# Side-chain replacements in an antibody against a GspB domain protein

The target was the type II secretion system protein GspB C-terminal domain-containing protein from Burkholderiales genera incertae sedis.

Target sequence: MDPAPAPTPSSKVPTLAELPDDVRRSLPSLSVSGAMYSDSPANRMLLINNRVFHEGDQPVAGLVLEEIRLKSAVFRYRGTRYAVSY

Starting antibody Fv: VH: EVQLVESGGGLVQPDGSLRLSCAVSGYISEKIYSMNWIRQTPGKGLEWVASVFSFGAKYYNPSVKGRITISRDGSKNTFYLQMNSLRAEDTAVYYCAKGSVLQGMLVIDVWGQGTLVTVSS VL: DIQLTQSPSSLSASVGDRVTITCRASKSLSFAGSNSLNWYQQKPGRAPKLLIYAASNLQSGVPSRFSGSGSGTDFTLTISSLQPEDFATYYCQQNLTPLTTFGQGTKVEIK

Modelled complex:
Amino acid sequence: MDPAPAPTPSSKVPTLAELPDDVRRSLPSLSVSGAMYSDSPANRMLLINNRVFHEGDQPVAGLVLEEIRLKSAVFRYRGTRYAVSY
Amino acid sequence: EVQLVESGGGLVQPDGSLRLSCAVSGYISEKIYSMNWIRQTPGKGLEWVASVFSFGAKYYNPSVKGRITISRDGSKNTFYLQMNSLRAEDTAVYYCAKGSVLQGMLVIDVWGQGTLVTVSS
Amino acid sequence: DIQLTQSPSSLSASVGDRVTITCRASKSLSFAGSNSLNWYQQKPGRAPKLLIYAASNLQSGVPSRFSGSGSGTDFTLTISSLQPEDFATYYCQQNLTPLTTFGQGTKVEIK
Repeated sequence: MDPAPAPTPSSKVPTLAELPDDVRRSLPSLSVSGAMYSDSPANRMLLINNRVFHEGDQPVAGLVLEEIRLKSAVFRYRGTRYAVSY
Repeated sequence: EVQLVESGGGLVQPDGSLRLSCAVSGYISEKIYSMNWIRQTPGKGLEWVASVFSFGAKYYNPSVKGRITISRDGSKNTFYLQMNSLRAEDTAVYYCAKGSVLQGMLVIDVWGQGTLVTVSS
Repeated sequence: DIQLTQSPSSLSASVGDRVTITCRASKSLSFAGSNSLNWYQQKPGRAPKLLIYAASNLQSGVPSRFSGSGSGTDFTLTISSLQPEDFATYYCQQNLTPLTTFGQGTKVEIK
């Protein structure tokens, strides 16, 4: 087995503030109020507008919640990845 | 069935302090995702005061301007509301109320009986 | 800050009447295909009780004469045939963000 899994393209993901202005304006506006992290992926959850989402969910059309980390969450919208800190 | 019991209310002088407690007991069929403090002036409406989420985030009504702190003990069975610099307008019945997830949405579904705080002039 | 305005502030009604209470939000409560608007009943000297969540979902144990409707900014609680135990104050509540707010309440009194 190759011991080097792709370690984390998500660890280099730009924040909202780091995105170009035109890209940032095209993103859906969401209120992320917090997350519950777990070593078990099925138990990870993110509260967006007080609704529960899990990794892989689409809170709005075209927006994928890719990863829930301890202090941030990674989203993908139409090929653009970005992180929201909490 | 989950039961919430508030305690710690009473008469307090202006600019005084008081700590309210919310004890959780009974069978919990769903996770407690938040604990919320809501107050009600006698004969008037409901006003949200503060919330703490199961992941630790805390939120406060801007009207309480850092005079109020919500917390929980390490056992997760008791929640507290520390109230400082109390004013006459803080006179109210204080409820604790738990948040559950219903159909993917956080909803405040179970309330305690309330505890009265009276700030005398 | 999302304000909720209920109408009317109070009403008098007889047993058997159809009662309608409205709640208007200062901004849309729609998100992800549903609305973050809940309804509570409070009887004198008692804690509030959840009736309706997400605008139209009836909480377990709540009689079917209660229903909720509406979307966006305009919401309605309906009691189809008022019963003696329904005389109470009703509150709407928005939970779109962690900074939750309540309407001012609607008192339903016996005529």

Every structure and outcome here was predicted, and none was measured.

## Trial 1: heavy-chain Tyr59Phe / light-chain Leu96Lys

With each chain numbered sequentially, heavy-chain Tyr59 rested against target Ser33, and light-chain Leu96 against target Asn49. Replacing them with phenylalanine and lysine was predicted to be tolerated, without gain, so the starting design remained the parent sequence, the best so far. Phe59 only grazed Ser33, while Lys96 still leaned on Asn49, perhaps because its hydrocarbon stem could stand in for leucine.

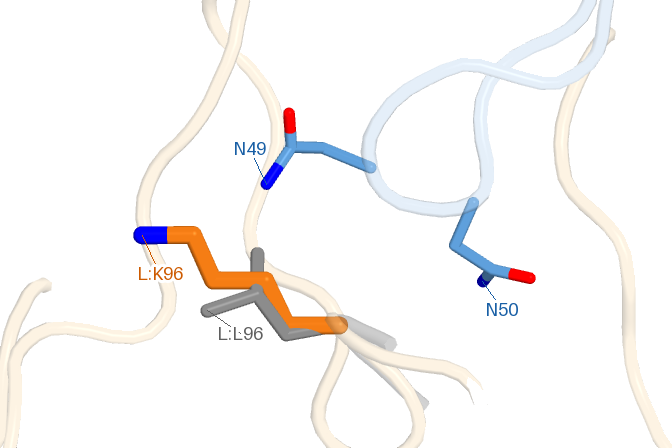
Light-chain Leu96Lys with target Asn49 and Asn50, the old side chain in gray, the new in orange and the target in blue. Dashes in these pictures mark polar contacts in a single prediction; only those that persist from model to model count as bonds in the text.

## Trial 2: heavy-chain Tyr59His / light-chain Thr100Leu

The same tyrosine beside target Ser33 became histidine, and light-chain Thr100, which had no steady target contact, became leucine. This pair was expected to enhance affinity and became the parent sequence. His59 kept the packing and hydrogen-bonded to the Ser33 backbone, Leu100 brushed target Asn50, and light-chain Leu96 gained a backbone hydrogen bond to target Asn49. Histidine's ring nitrogens plausibly suited an exposed strand backbone, though neither replacement was tested alone.

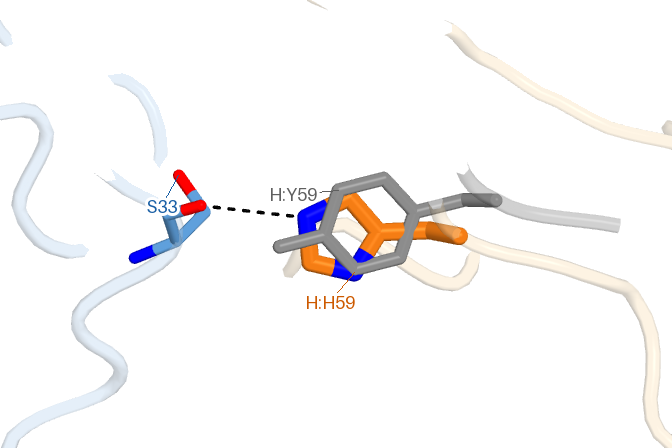
Heavy-chain Tyr59His with target Ser33.

## Trial 3: light-chain Ser36Phe

Light-chain Ser36, in CDR-L1, hydrogen-bonded to target Arg51. Phenylalanine there scored below the parent sequence. The complex could not be modelled confidently, but a bulky ring with no hydroxyl presumably forfeited that bond.

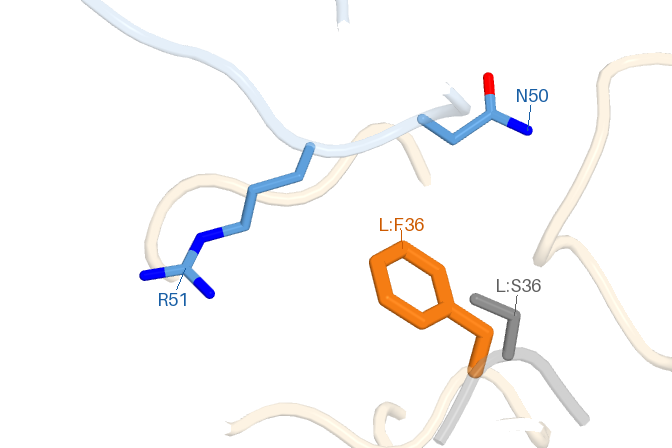
Light-chain Ser36Phe with target Asn50 and Arg51.

## Trial 4: light-chain Ala32Lys/Ser36Tyr

Light-chain Ala32 lightly touched target Arg51, Phe53 and Pro59. It became lysine, while Ser36, the partner of Arg51, became tyrosine. The combination was computed to be strongly unfavorable, and no reliable binding geometry emerged. Lysine may have repelled the arginine, or tyrosine may have crowded it.

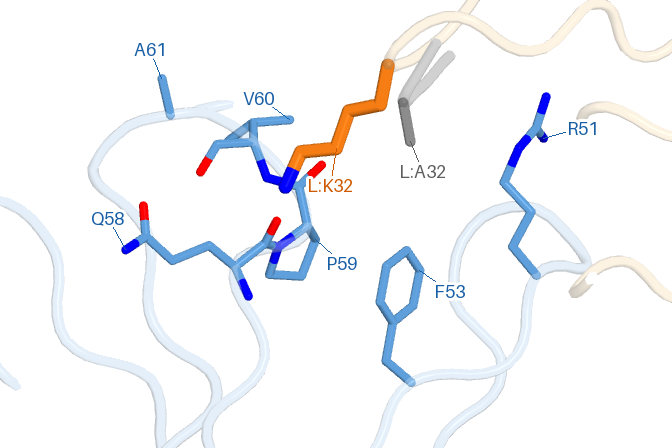
Light-chain Ala32Lys, laid onto the earlier design's pose, with target Arg51, Phe53 and Pro59.

## Trial 5: heavy-chain Met105His / light-chain Asn95His

Heavy-chain Met105 lay against target Arg51, and light-chain Asn95 made a backbone hydrogen bond to target Asn50. Histidine at both positions was predicted to be severely damaging. The new contacts were uncertain, but rigid rings may have fitted poorly where more flexible side chains had been.

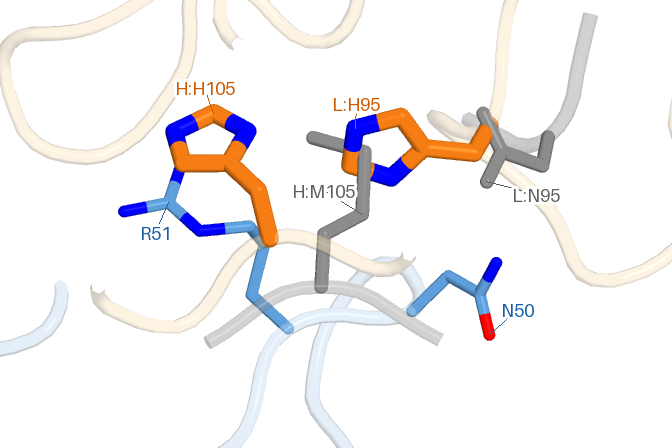
Light-chain Asn95His and heavy-chain Met105His with target Asn50 and Arg51.

## Trial 6: light-chain Leu29Pro/Thr97Asn

Light-chain Leu29 just reached target Arg51, while Thr97 touched target Ser31 and made a backbone hydrogen bond to target Asn50. With proline and asparagine, the design scored far below the parent sequence and could not be placed reliably. Proline may have distorted CDR-L1, although this trial did not separate the replacements.

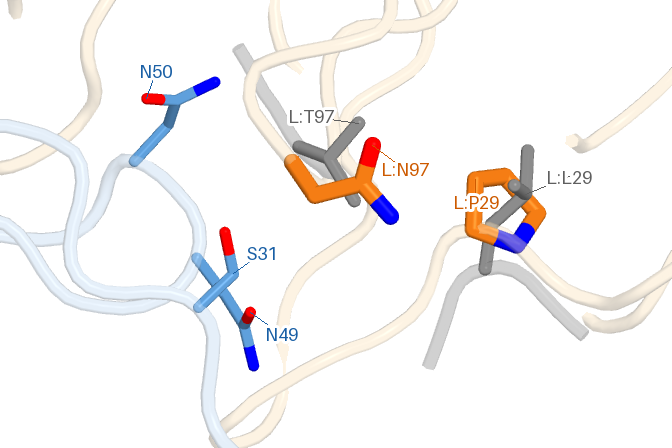
Light-chain Leu29Pro/Thr97Asn with target Ser31, Asn49 and Asn50.

## Trial 7: light-chain Ser34Gln

Light-chain Ser34 held target Arg51 through both backbone and side-chain hydrogen bonds. Glutamine was expected to reduce affinity. Its contacts were unresolved, but the longer side chain probably put its polar group in an unsuitable place.

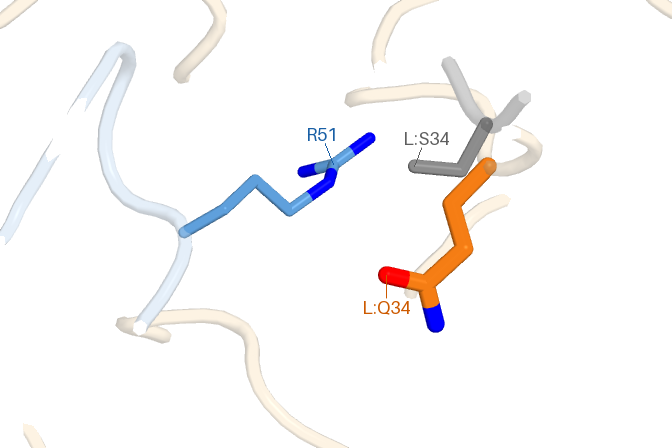
Light-chain Ser34Gln with target Arg51.

## Trial 8: light-chain Leu96Tyr

Light-chain Leu96, in CDR-L3, made a backbone hydrogen bond to target Asn49. Tyrosine was inferior by the score. That bond survived, but packing was lost elsewhere, between heavy-chain His59 and target Ser33 and between light-chain Thr97 and target Ser31. The ring may have shifted the interface in a way that flexible lysine had not.

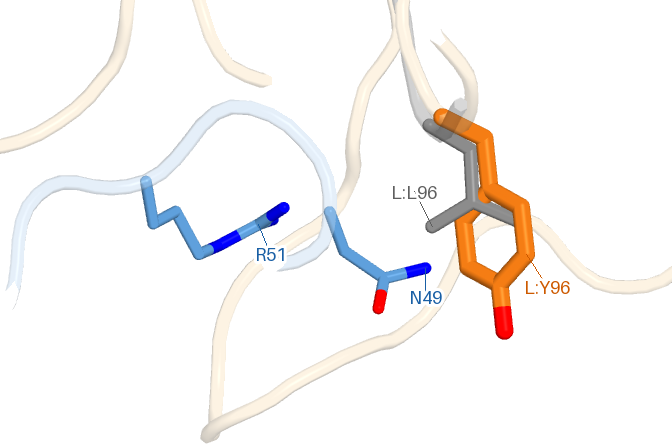
Light-chain Leu96Tyr with target Asn49 and Arg51.

## Trial 9: light-chain Ser34Gly/Leu96Arg

Here light-chain Ser34 and Leu96, bonded to target Arg51 and Asn49 respectively, changed together. The result was computed to be unfavorable, with no dependable model of the complex. Glycine removed the hydroxyl and may have loosened the loop, while arginine possibly brought positive charge too near Arg51.

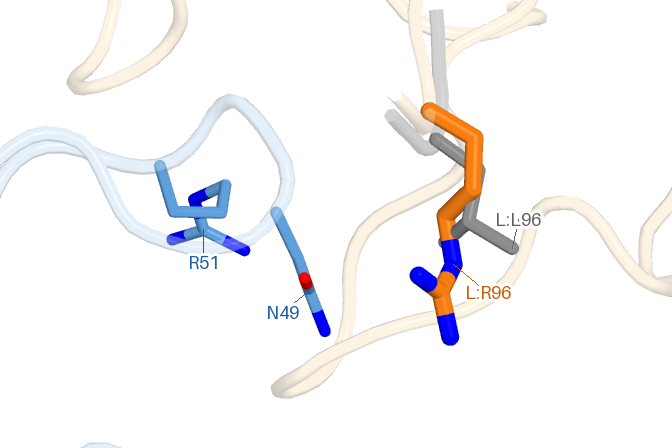
Light-chain Leu96Arg with target Asn49 and Arg51.

## Trial 10: heavy-chain Ser29Ile/His59Tyr

Heavy-chain Ser29, without a consistent target contact, became isoleucine, and His59, bonded to the target Ser33 backbone, returned to tyrosine. This was expected to reduce affinity greatly. The binding geometry was uncertain. Losing the histidine's bond was a plausible cause, but isoleucine could also have disturbed CDR-H1.

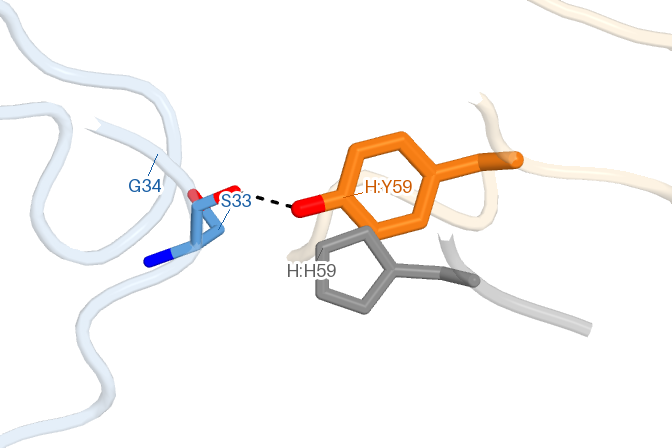
Heavy-chain His59Tyr with target Ser33 and Gly34.

## Trial 11: light-chain Ser36Asp

What about a negative charge in place of light-chain Ser36, which bonded to the positive target Arg51? Aspartate was predicted to be highly damaging, and no trustworthy structure supported a salt bridge. Taken with the aromatic replacements, this suggested that the site needed serine's small, neutral hydroxyl more than an opposite charge.

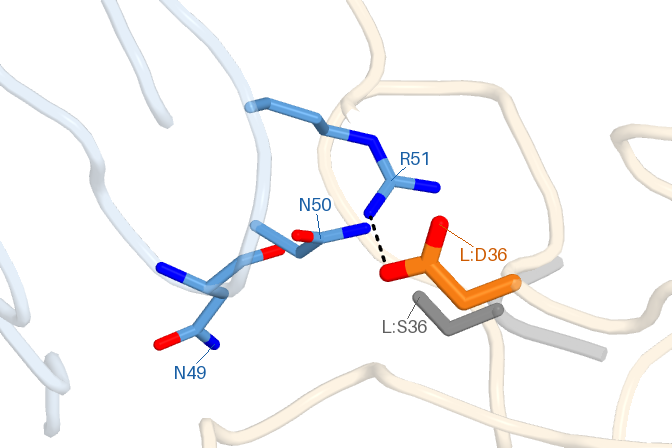
Light-chain Ser36Asp with target Asn49, Asn50 and Arg51.

## Trial 12: light-chain Phe31Asp

Light-chain Phe31 nestled among target Leu30, Ile48, Asn49, Arg51, Phe53 and Val60, with a backbone hydrogen bond to Arg51. Aspartate was far inferior by the score and left the complex poorly defined. A short, charged side chain could probably neither fill this largely hydrophobic patch nor repay the cost of shedding water.

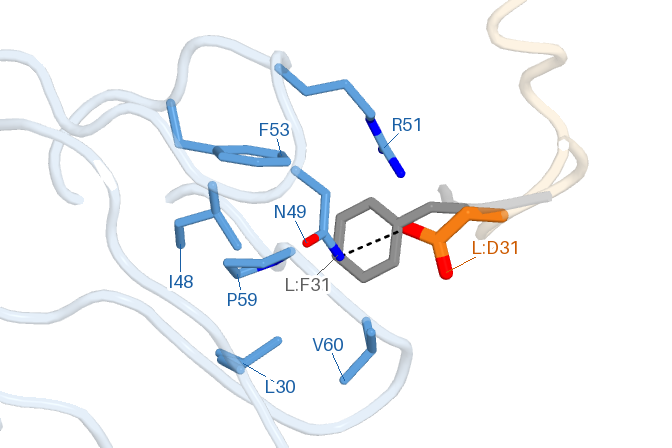
Light-chain Phe31Asp with target Leu30, Ile48, Phe53 and Val60.

## Trial 13: heavy-chain Leu106Asp / light-chain Leu100Arg

Heavy-chain Leu106 lay against target Asn50 and paired with it backbone to backbone, while light-chain Leu100 skimmed the same residue. Making both charged was computed to be unfavorable. No contacts could be assigned confidently, though partly burying either charge may have been costly.

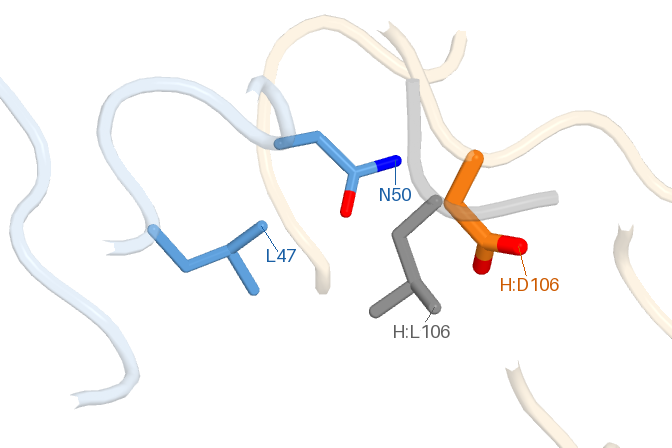
Heavy-chain Leu106Asp with target Leu47 and Asn50.

## Trial 14: light-chain Ala32Met

Light-chain Ala32, at the fringe of target Arg51, Phe53 and Pro59, now changed alone. Methionine scored far below the parent sequence, without a convincing bound structure. Since methionine is uncharged, limited room was the simplest explanation covering both it and the earlier lysine.

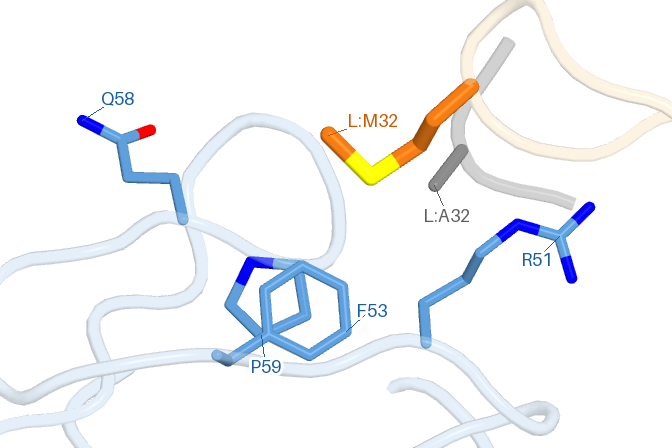
Light-chain Ala32Met with target Arg51, Phe53, Gln58 and Pro59.

## Trial 15: heavy-chain Phe55Ile / light-chain Thr97Asp

Heavy-chain Phe55, in CDR-H2, contacted target Ala35, Met36 and Leu47, and light-chain Thr97 met target Ser31 and Asn50. Isoleucine and aspartate together were predicted to be advantageous and entered the parent sequence. Ile55 touched target Ala35, Met36 and Tyr37, while Asp97 kept the backbone bond to Asn50 but lost Ser31. Heavy-chain Tyr33 gained packing against Met36, and heavy-chain Leu106 against Leu47. The smaller hydrophobic residue may have let its neighbors settle closer.

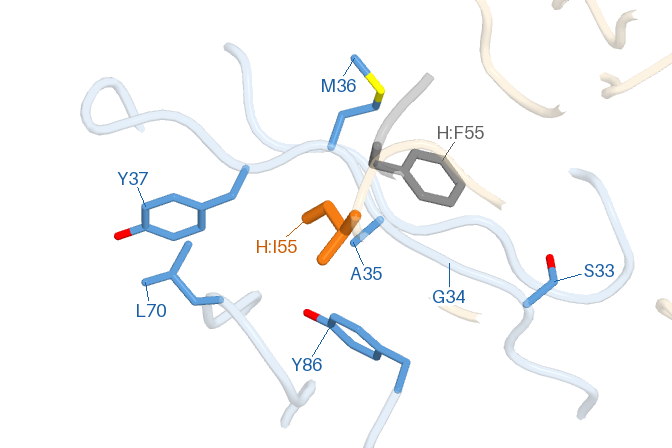
Heavy-chain Phe55Ile with target Ala35, Met36 and Tyr37.

## Trial 16: heavy-chain Phe53Ile

Nearby, heavy-chain Phe53 covered target Ser33, Gly34 and Leu47. Isoleucine was superior by the score and was carried forward. Yet Ile53 retained only Leu47, and heavy-chain Ile55 lost its contacts with target Ala35 and Tyr37. The contacts did not explain this gain.

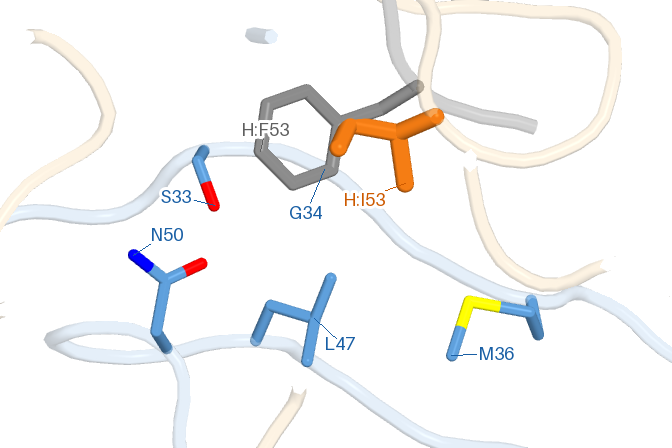
Heavy-chain Phe53Ile with target Ser33, Gly34 and Leu47.

## Trial 17: light-chain Asp97Thr

Light-chain Asp97, with its backbone bond to target Asn50, reverted to threonine. This scored about level with the parent sequence, so aspartate stayed. Thr97 kept the bond and regained target Ser31. The tie suggested that heavy-chain Phe55Ile had supplied the gain in trial 15, although the background had since changed.

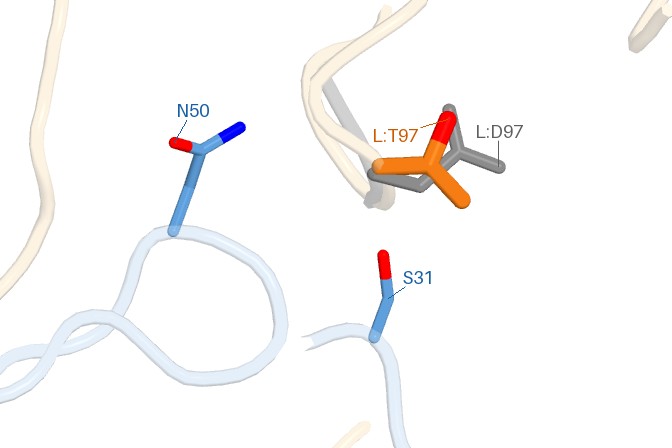
Light-chain Asp97Thr with target Ser31 and Asn50.

## Heavy-chain Phe53Ile/Phe55Ile/Tyr59His with light-chain Thr97Asp/Thr100Leu

The best design came from trial 16. It scored far above the start, and its interface was predicted with moderate confidence.

Final sequence: VH: EVQLVESGGGLVQPDGSLRLSCAVSGYISEKIYSMNWIRQTPGKGLEWVASVISIGAKHYNPSVKGRITISRDGSKNTFYLQMNSLRAEDTAVYYCAKGSVLQGMLVIDVWGQGTLVTVSS VL: DIQLTQSPSSLSASVGDRVTITCRASKSLSFAGSNSLNWYQQKPGRAPKLLIYAASNLQSGVPSRFSGSGSGTDFTLTISSLQPEDFATYYCQQNLDPLLTFGQGTKVEIK

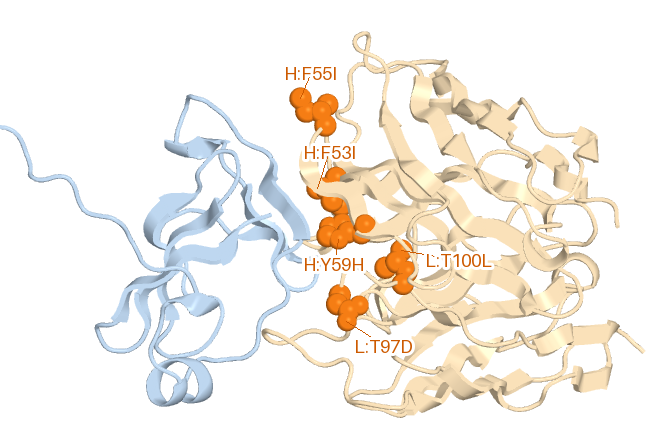
The final complex, with the target pale blue, the binder pale orange and side chains that differ from the start as orange spheres.

So what did this target want? The predictions favored a hydrogen-bond network along target Asn49 to Val52. Heavy-chain Gly104 and Leu106 paired with the backbone of Val52 and Asn50, and light-chain positions 95 to 97 made backbone bonds to Asn49 and Asn50. In light-chain CDR-L1, the preference was for aromatic Phe31 in the hydrophobic patch, little Ala32 beside it, and the short hydroxyls of Ser34 and Ser36 at target Arg51.

Every predicted gain included a replacement in heavy-chain CDR-H2. There the models favored isoleucine over phenylalanine at 53, against target Leu47, and probably also isoleucine at 55 and histidine at 59, the latter bonded to target Ser33.

The predictions argued against bulk at light-chain 32, 34 and 36, aspartate at light-chain 31 or 36, and tyrosine at light-chain 96. Less certainly, since they came in pairs, they also disfavored proline in CDR-L1 and histidines or charges at heavy-chain 105 and 106 and light-chain 95 and 100.